Scientist: The binder covers a surface of helices and loops on a rhodanese domain-containing protein from Candidatus Campbellbacteria, where charged side chains and a hydrophobic patch flank a loop of small residues.

The target sequence is: MSEKIKSISAEEFKEKLGSGEFILVDVRAQSEHDQIKIAESIVVDVTSSDFLENLKKLDKSKKYLIYCASGARSGHTLSIMEEEGFAEAYDLDGGIMNYE

The starting minibinder is: DEEEEEDEKIFRKVKNPAFIRSMLTDMLEFARLRSKDEEEVEQLSELKEDLQKSSDEEILKEAKSVLRIIAGYKRILRKFRRFIKFLKKYLKQ

Backbone model:
Amino acid sequence: MSEKIKSISAEEFKEKLGSGEFILVDVRAQSEHDQIKIAESIVVDVTSSDFLENLKKLDKSKKYLIYCASGARSGHTLSIMEEEGFAEAYDLDGGIMNYE
Amino acid sequence: DEEEEEDEKIFRKVKNPAFIRSMLTDMLEFARLRSKDEEEVEQLSELKEDLQKSSDEEILKEAKSVLRIIAGYKRILRKFRRFIKFLKKYLKQ
Repeated sequence: MSEKIKSISAEEFKEKLGSGEFILVDVRAQSEHDQIKIAESIVVDVTSSDFLENLKKLDKSKKYLIYCASGARSGHTLSIMEEEGFAEAYDLDGGIMNYE
Repeated sequence: DEEEEEDEKIFRKVKNPAFIRSMLTDMLEFARLRSKDEEEVEQLSELKEDLQKSSDEEILKEAKSVLRIIAGYKRILRKFRRFIKFLKKYLKQ
């Protein structure tokens, strides 16, 4: 329910990405990122056994844009980021599927 | 119209093995996260691993397996309705 931690439209995602204020995170596997991606991103695989360790390495005070193929993995990641105290994070509603 | 343009974008992506693999992985994870059945969780995890390791040549065979497993999941069918529709079309079913 946070205004700063929520799913956003592709239009809003593109706007925020273009602002230069956000760190882009792909929450899919590295192999998926290597084959198809929105843009160069930090890869933090939510299904990895070391996901939480890798997520905790991120500066929680920064602004993040996260995505996956359809929004399923990134929506799950968004809720974990809220629980972990991240200040601002948005996932792409519909993921790569609805992007462009 | 806007809906037809979006459908064409999805259909073009459905022909890409990388996109298929990534979307099917999302579908399996969506089901896994909602399951309280340990055997079901294990099955979905194994299928995801097989999918991630599959070659581009094998992806359509893996897709058929995933679609068969998720046929009983109403929430997956609803959430991924457009993707499943175009994937089935591509599979020539």

Colleague: All structures and outcomes here are computed, so they describe predicted interface quality, with no experiment behind them. Each mutant is compared with the baseline, the best design so far.

Scientist: What does S22N do in the binder's helix 2?

Colleague: It ranks far worse. The serine hydrogen-bonds to target R28 and E32, and through its backbone to R73. With asparagine, the binder cannot be placed reliably, perhaps because this polar spot has no room for an amide.

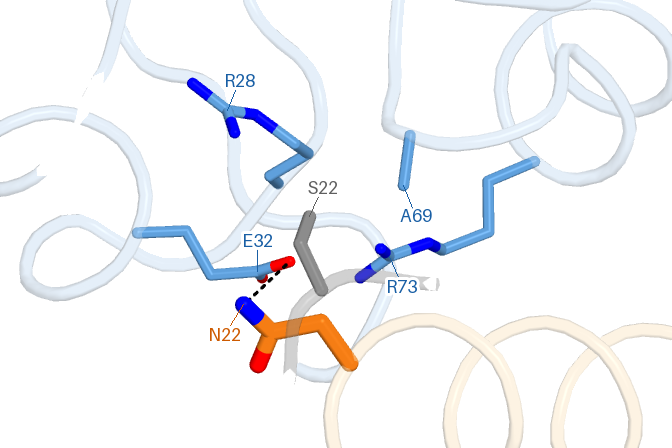
S22N beside target R28, E32, A69 and R73, with the old side chain gray, the new one orange and target residues blue. In every panel, a dashed line is a polar contact in that particular model; the discussion ignores those that don't recur across predictions.

Scientist: And K13V, in helix 1?

Colleague: Predicted affinity falls sharply. Lysine hydrogen-bonds to the target backbone at I96, M97 and Y99, whereas valine, short and without a side-chain donor, only grazes E100. Binder K9 and Q52 also lose hydrogen bonds, suggesting that the lysine helps hold the wider interface in place.

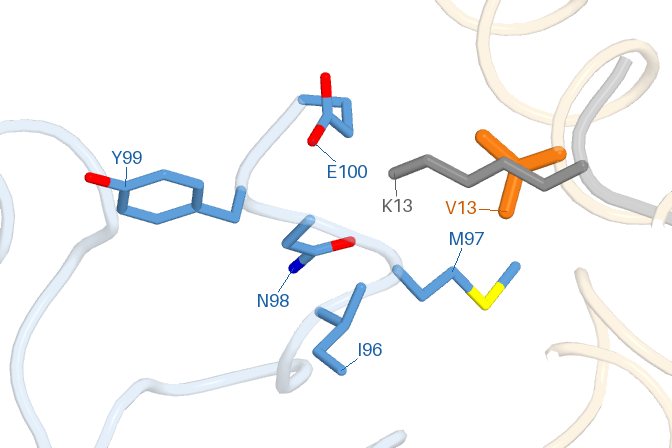
K13V with the target stretch from I96 to E100.

Scientist: What about K9Q, a turn earlier?

Colleague: It is predicted to be harmless, but brings no gain and is not kept. Lysine's hydrogen bond to the backbone of target E100 gives way to a faint touch, so that bond appears dispensable.

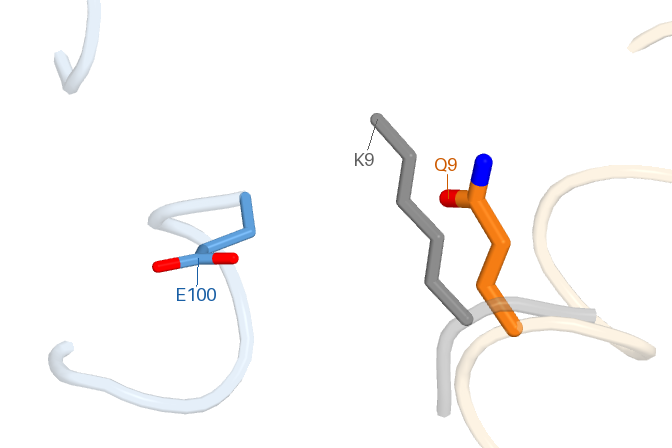
K9Q next to target E100.

Scientist: Suppose I10T in helix 1 joins A18E, E29K and F30L in helix 2?

Colleague: That mutant comes out far behind in the prediction, with no dependable pose. The original residues rest on target M97, Q35 and I36, T47 and R73, and A72, respectively. The new lysine might repel R73, but no swap is isolated.

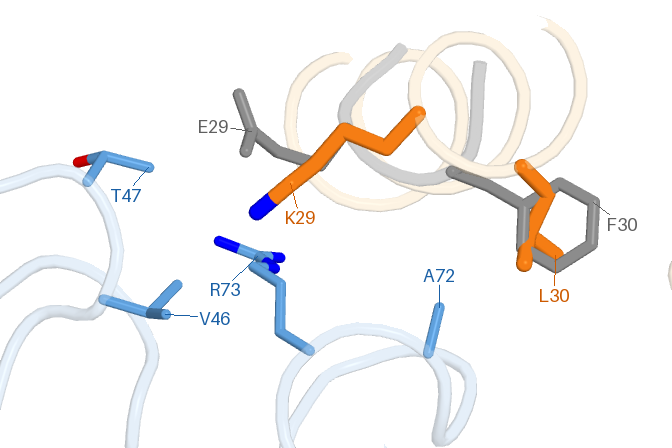
E29K and F30L near target V46, T47, A72 and R73.

Scientist: How about R21K, T25A and L33K in helix 2, with F83H in helix 5?

Colleague: Together they are predicted to be very harmful. In the baseline, R21 hydrogen-bonds to target Q35, T25 lies against target R73, L33 meets target H76, and F83 skims target M97. The mutant's placement is too uncertain to show which change matters.

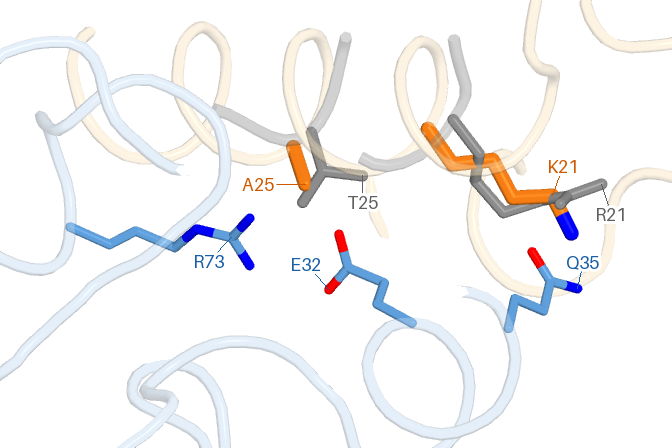
T25A and R21K with target E32, Q35 and R73.

Scientist: And R21I, D26E, E29V and L33V, all in helix 2?

Colleague: This ranks far worse, and its contacts cannot be trusted. Binder D26 normally hydrogen-bonds to the target loop at A69 and S70 and forms a salt bridge with R73. Disturbing that could hurt, as could adding beta-branched residues, which tend to favor helices less.

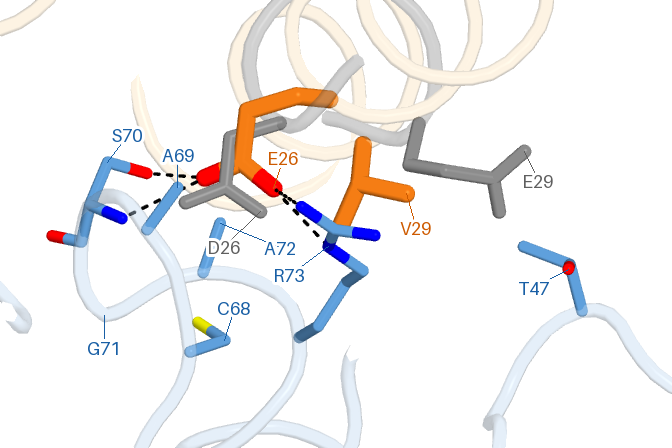
D26E and E29V beside target T47 and C68 through R73.

Scientist: What does M23L do in that helix?

Colleague: Predicted affinity falls, so methionine stays. Both side chains sit against target A69, S70 and M97, and the contacts do not explain the difference.

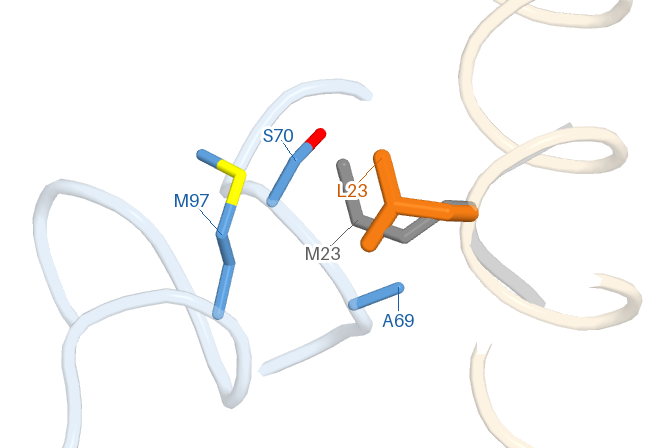
M23L with target A69, S70 and M97.

Scientist: And D26E by itself?

Colleague: It comes out behind in the prediction. Glutamate keeps the salt bridge to target R73 and adds hydrogen bonds to the backbone of G71 and A72. However, binder T25 shifts from target R73 to E32, and binder F30 and F80 lose their packing. The longer side chain may push its neighbors out of position.

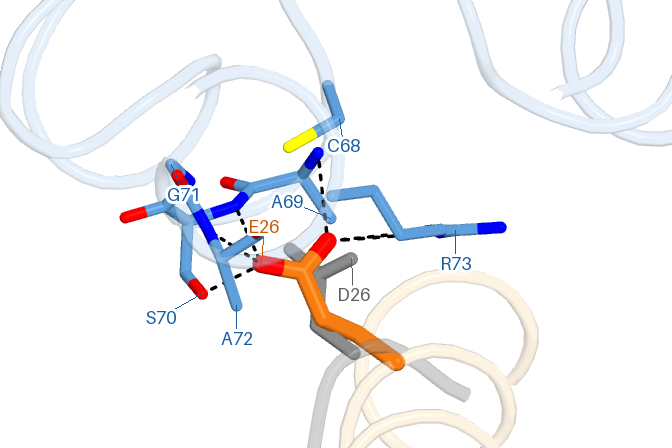
D26E alongside target C68 through R73.

Scientist: What happens with K13M and A18L, plus K48Q and Q52W in helix 3?

Colleague: Predicted affinity drops steeply, and no convincing complex emerges. Methionine cannot supply lysine's hydrogen bonds to the target backbone, and leucine may crowd target Q35 and I36. The helix 3 swaps also replace the hydrogen-bond partners of target T47 and E32, so the blame cannot be assigned.

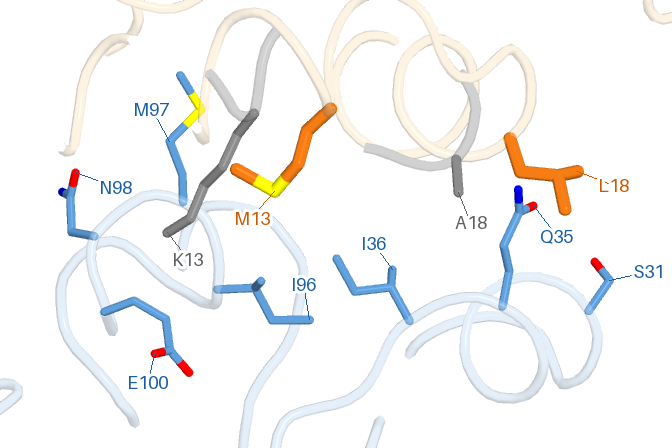
K13M and A18L near target Q35, I36, I96 and M97.

Scientist: Take T25A, D26N and L33F, with F80R in a binder loop.

Colleague: They rank far worse, leaving the binding mode unresolved. Asparagine lacks the charge that pairs with target R73, alanine offers R73 less surface, and the residues against target H76 and S70 change too. The lost charge is a plausible but unproven cause.

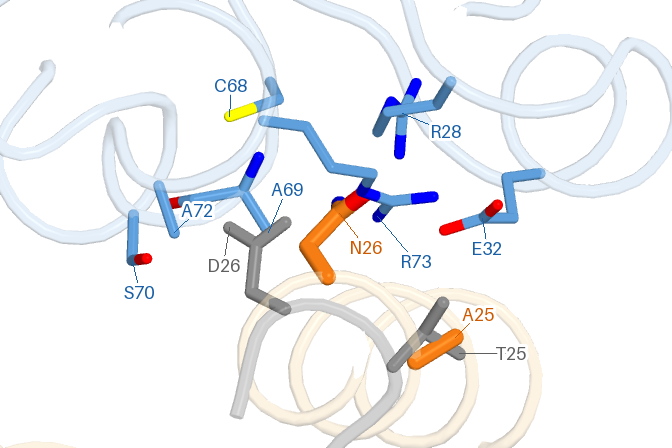
D26N and T25A, laid onto the baseline's pose, near target A69, S70, A72 and R73.

Scientist: Does E29D, in helix 2, matter?

Colleague: It ranks about level, and the baseline stands. Aspartate retains the packing on target T47 and R73 and adds a salt bridge to R73. Binder T25 and L33 gain packing, but binder Q52 loses its hydrogen bond to target E32, so the changes may cancel.

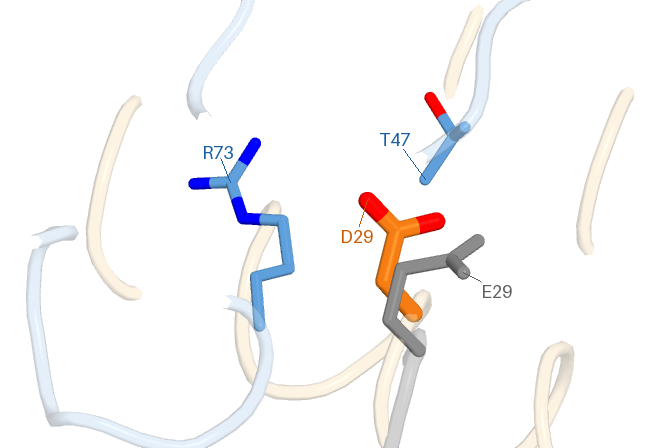
E29D with target T47 and R73.

Scientist: What about F19W, S22A, E29Q and F30W along that helix?

Colleague: The set is predicted to be strongly harmful and gives no credible pose. Alanine removes the hydroxyl serving target R28 and E32. The tryptophans may be too bulky where the phenylalanines meet target I96, M97 and A72, though these effects cannot be separated.

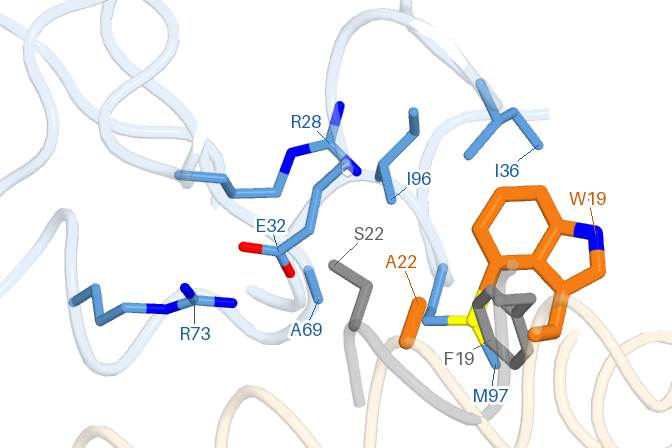
F19W and S22A near target R28, E32, R73, I96 and M97.

Scientist: And F19I alone?

Colleague: Predicted affinity rises, making this the baseline. Phenylalanine lies on target I96 and M97, while isoleucine settles against I36. Binder D56 gains a hydrogen bond to target Q35, and binder K13 trades its bond to target I96 for packing on M97. A smaller hydrophobic side chain may let helix 2 seat more comfortably.

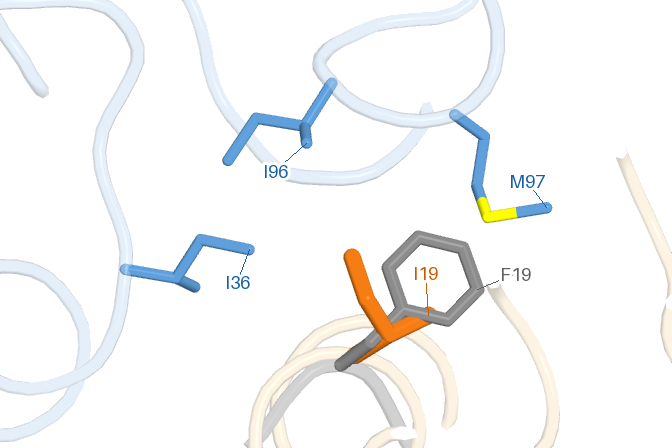
F19I with target I36, I96 and M97.

Scientist: From there, what do I10Q, I19Y, R21G and Q52K do?

Colleague: They come out far behind in the prediction. Tyrosine reaches target I36, I96 and M97, and binder position 10 still just brushes M97. But positions 21 and 52 lose their hydrogen bonds to target Q35, S31 and E32, and binder K48 and D56 lose theirs too. Glycine may also loosen helix 2.

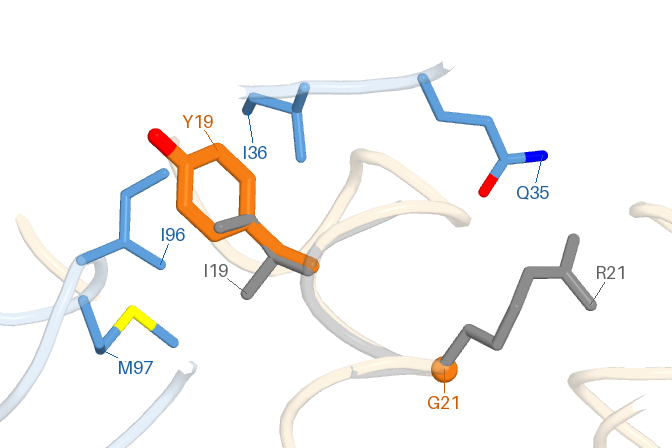
I19Y and R21G beside target Q35, I36, I96 and M97.

Scientist: How about E29F, K48M and Q52K, with D56N in a loop?

Colleague: The combination is predicted to be helpful and becomes the baseline. Phenylalanine extends the packing on target T47 and R73 to V46, A72 and H76. Binder M48 gives up the hydrogen bond to target T47, but binder K52 supplies one, leaving target E32 and forming a salt bridge with D45. Binder N56 keeps the bond to target Q35. Broader packing and the new charge pair probably outweigh lost contacts with target A69 and A72, though no swap earns sole credit.

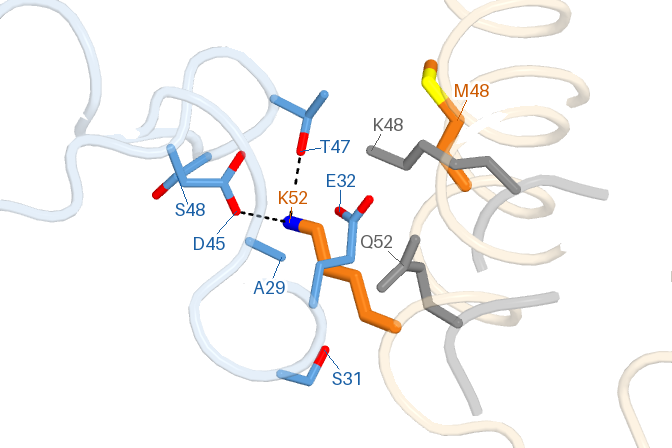
Q52K and K48M near target A29, S31, E32, D45 and T47.

Scientist: What does M48H do in helix 3?

Colleague: Predicted affinity is essentially unchanged, so methionine remains. Histidine sits more fully against target T47, but binder R21 loses target E32 and Q35, and binder K52 loses target A29, possibly offsetting the gain.

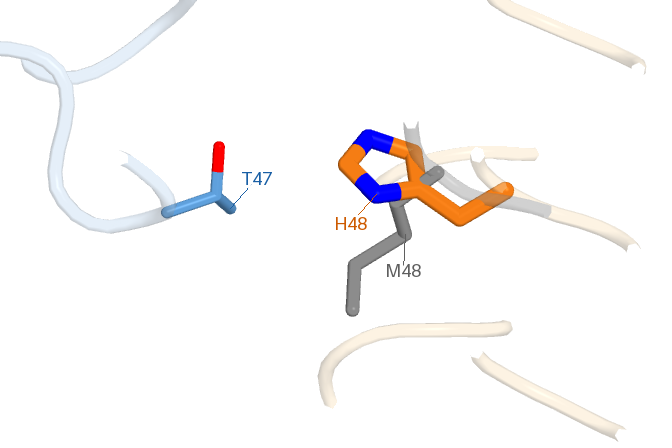
M48H next to target T47.

Scientist: And K13F, T25A, F30Y and K52R?

Colleague: That mutant ranks worse and is dropped. Phenylalanine touches target M97 without lysine's hydrogen bond, alanine scarcely reaches R73, and tyrosine leaves the contact with A72 marginal. Arginine keeps none of binder K52's steady contacts, suggesting that positive charge alone is not enough there.

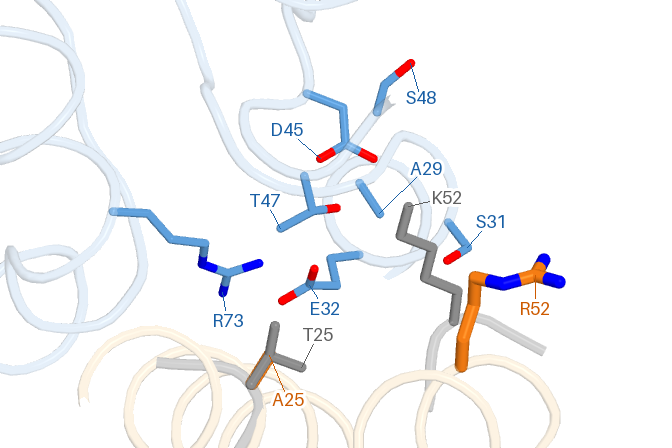
K52R and T25A with target S31, E32, D45, T47 and R73.

Scientist: What about K9R, M23L, T25I and F83Y?

Colleague: They come out ahead in the prediction and are all kept. Isoleucine adds packing on target E32 to that on R73, and tyrosine brings helix 5 against target M97. Arginine only skims target E100, while leucine retains M97 but leaves A69 and S70. Since M23L alone ranks worse in an earlier baseline, it may simply be tolerated here.

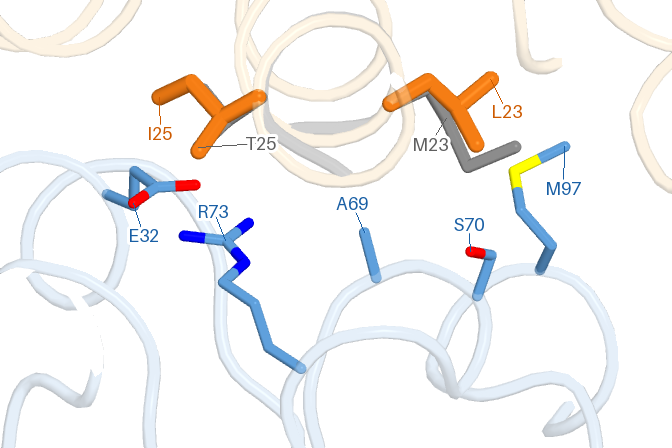
M23L and T25I near target E32, A69, S70, R73 and M97.

Scientist: Which design is best overall?

Colleague: That last mutant, which ranks far better than the start and has a confidently predicted interface. It carries K9R, F19I, M23L, T25I, E29F, K48M, Q52K, D56N and F83Y.

Its sequence is: DEEEEEDERIFRKVKNPAIIRSLLIDMLFFARLRSKDEEEVEQLSELMEDLKKSSNEEILKEAKSVLRIIAGYKRILRKFRRYIKFLKKYLKQ

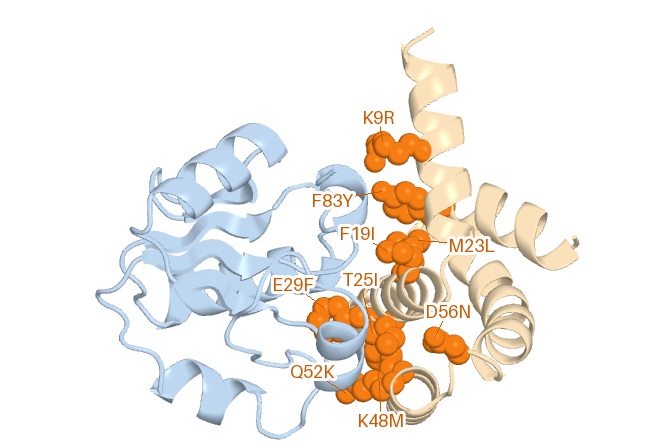
The final complex, with the target pale blue, the binder pale orange and side chains that differ from the start as orange spheres.

Scientist: So what does this target want from a binder?

Colleague: The predictions favor a compact polar center on helix 2: serine at 22 for target R28 and E32, and aspartate at 26 for target S70 and R73. They also favor lysine at 13 to reach the target backbone around M97, and isoleucine at 19 against target I36. Binder I25, F29 and Y83 add packing, and binder K52 pairs with target D45, though their support comes only from combined swaps. Binder positions 9 and 48 look more forgiving. The predictions argue against enlarging positions 22 or 26, making position 13 hydrophobic, or assuming that an extra hydrogen bond or salt bridge will help when neighboring contacts are lost.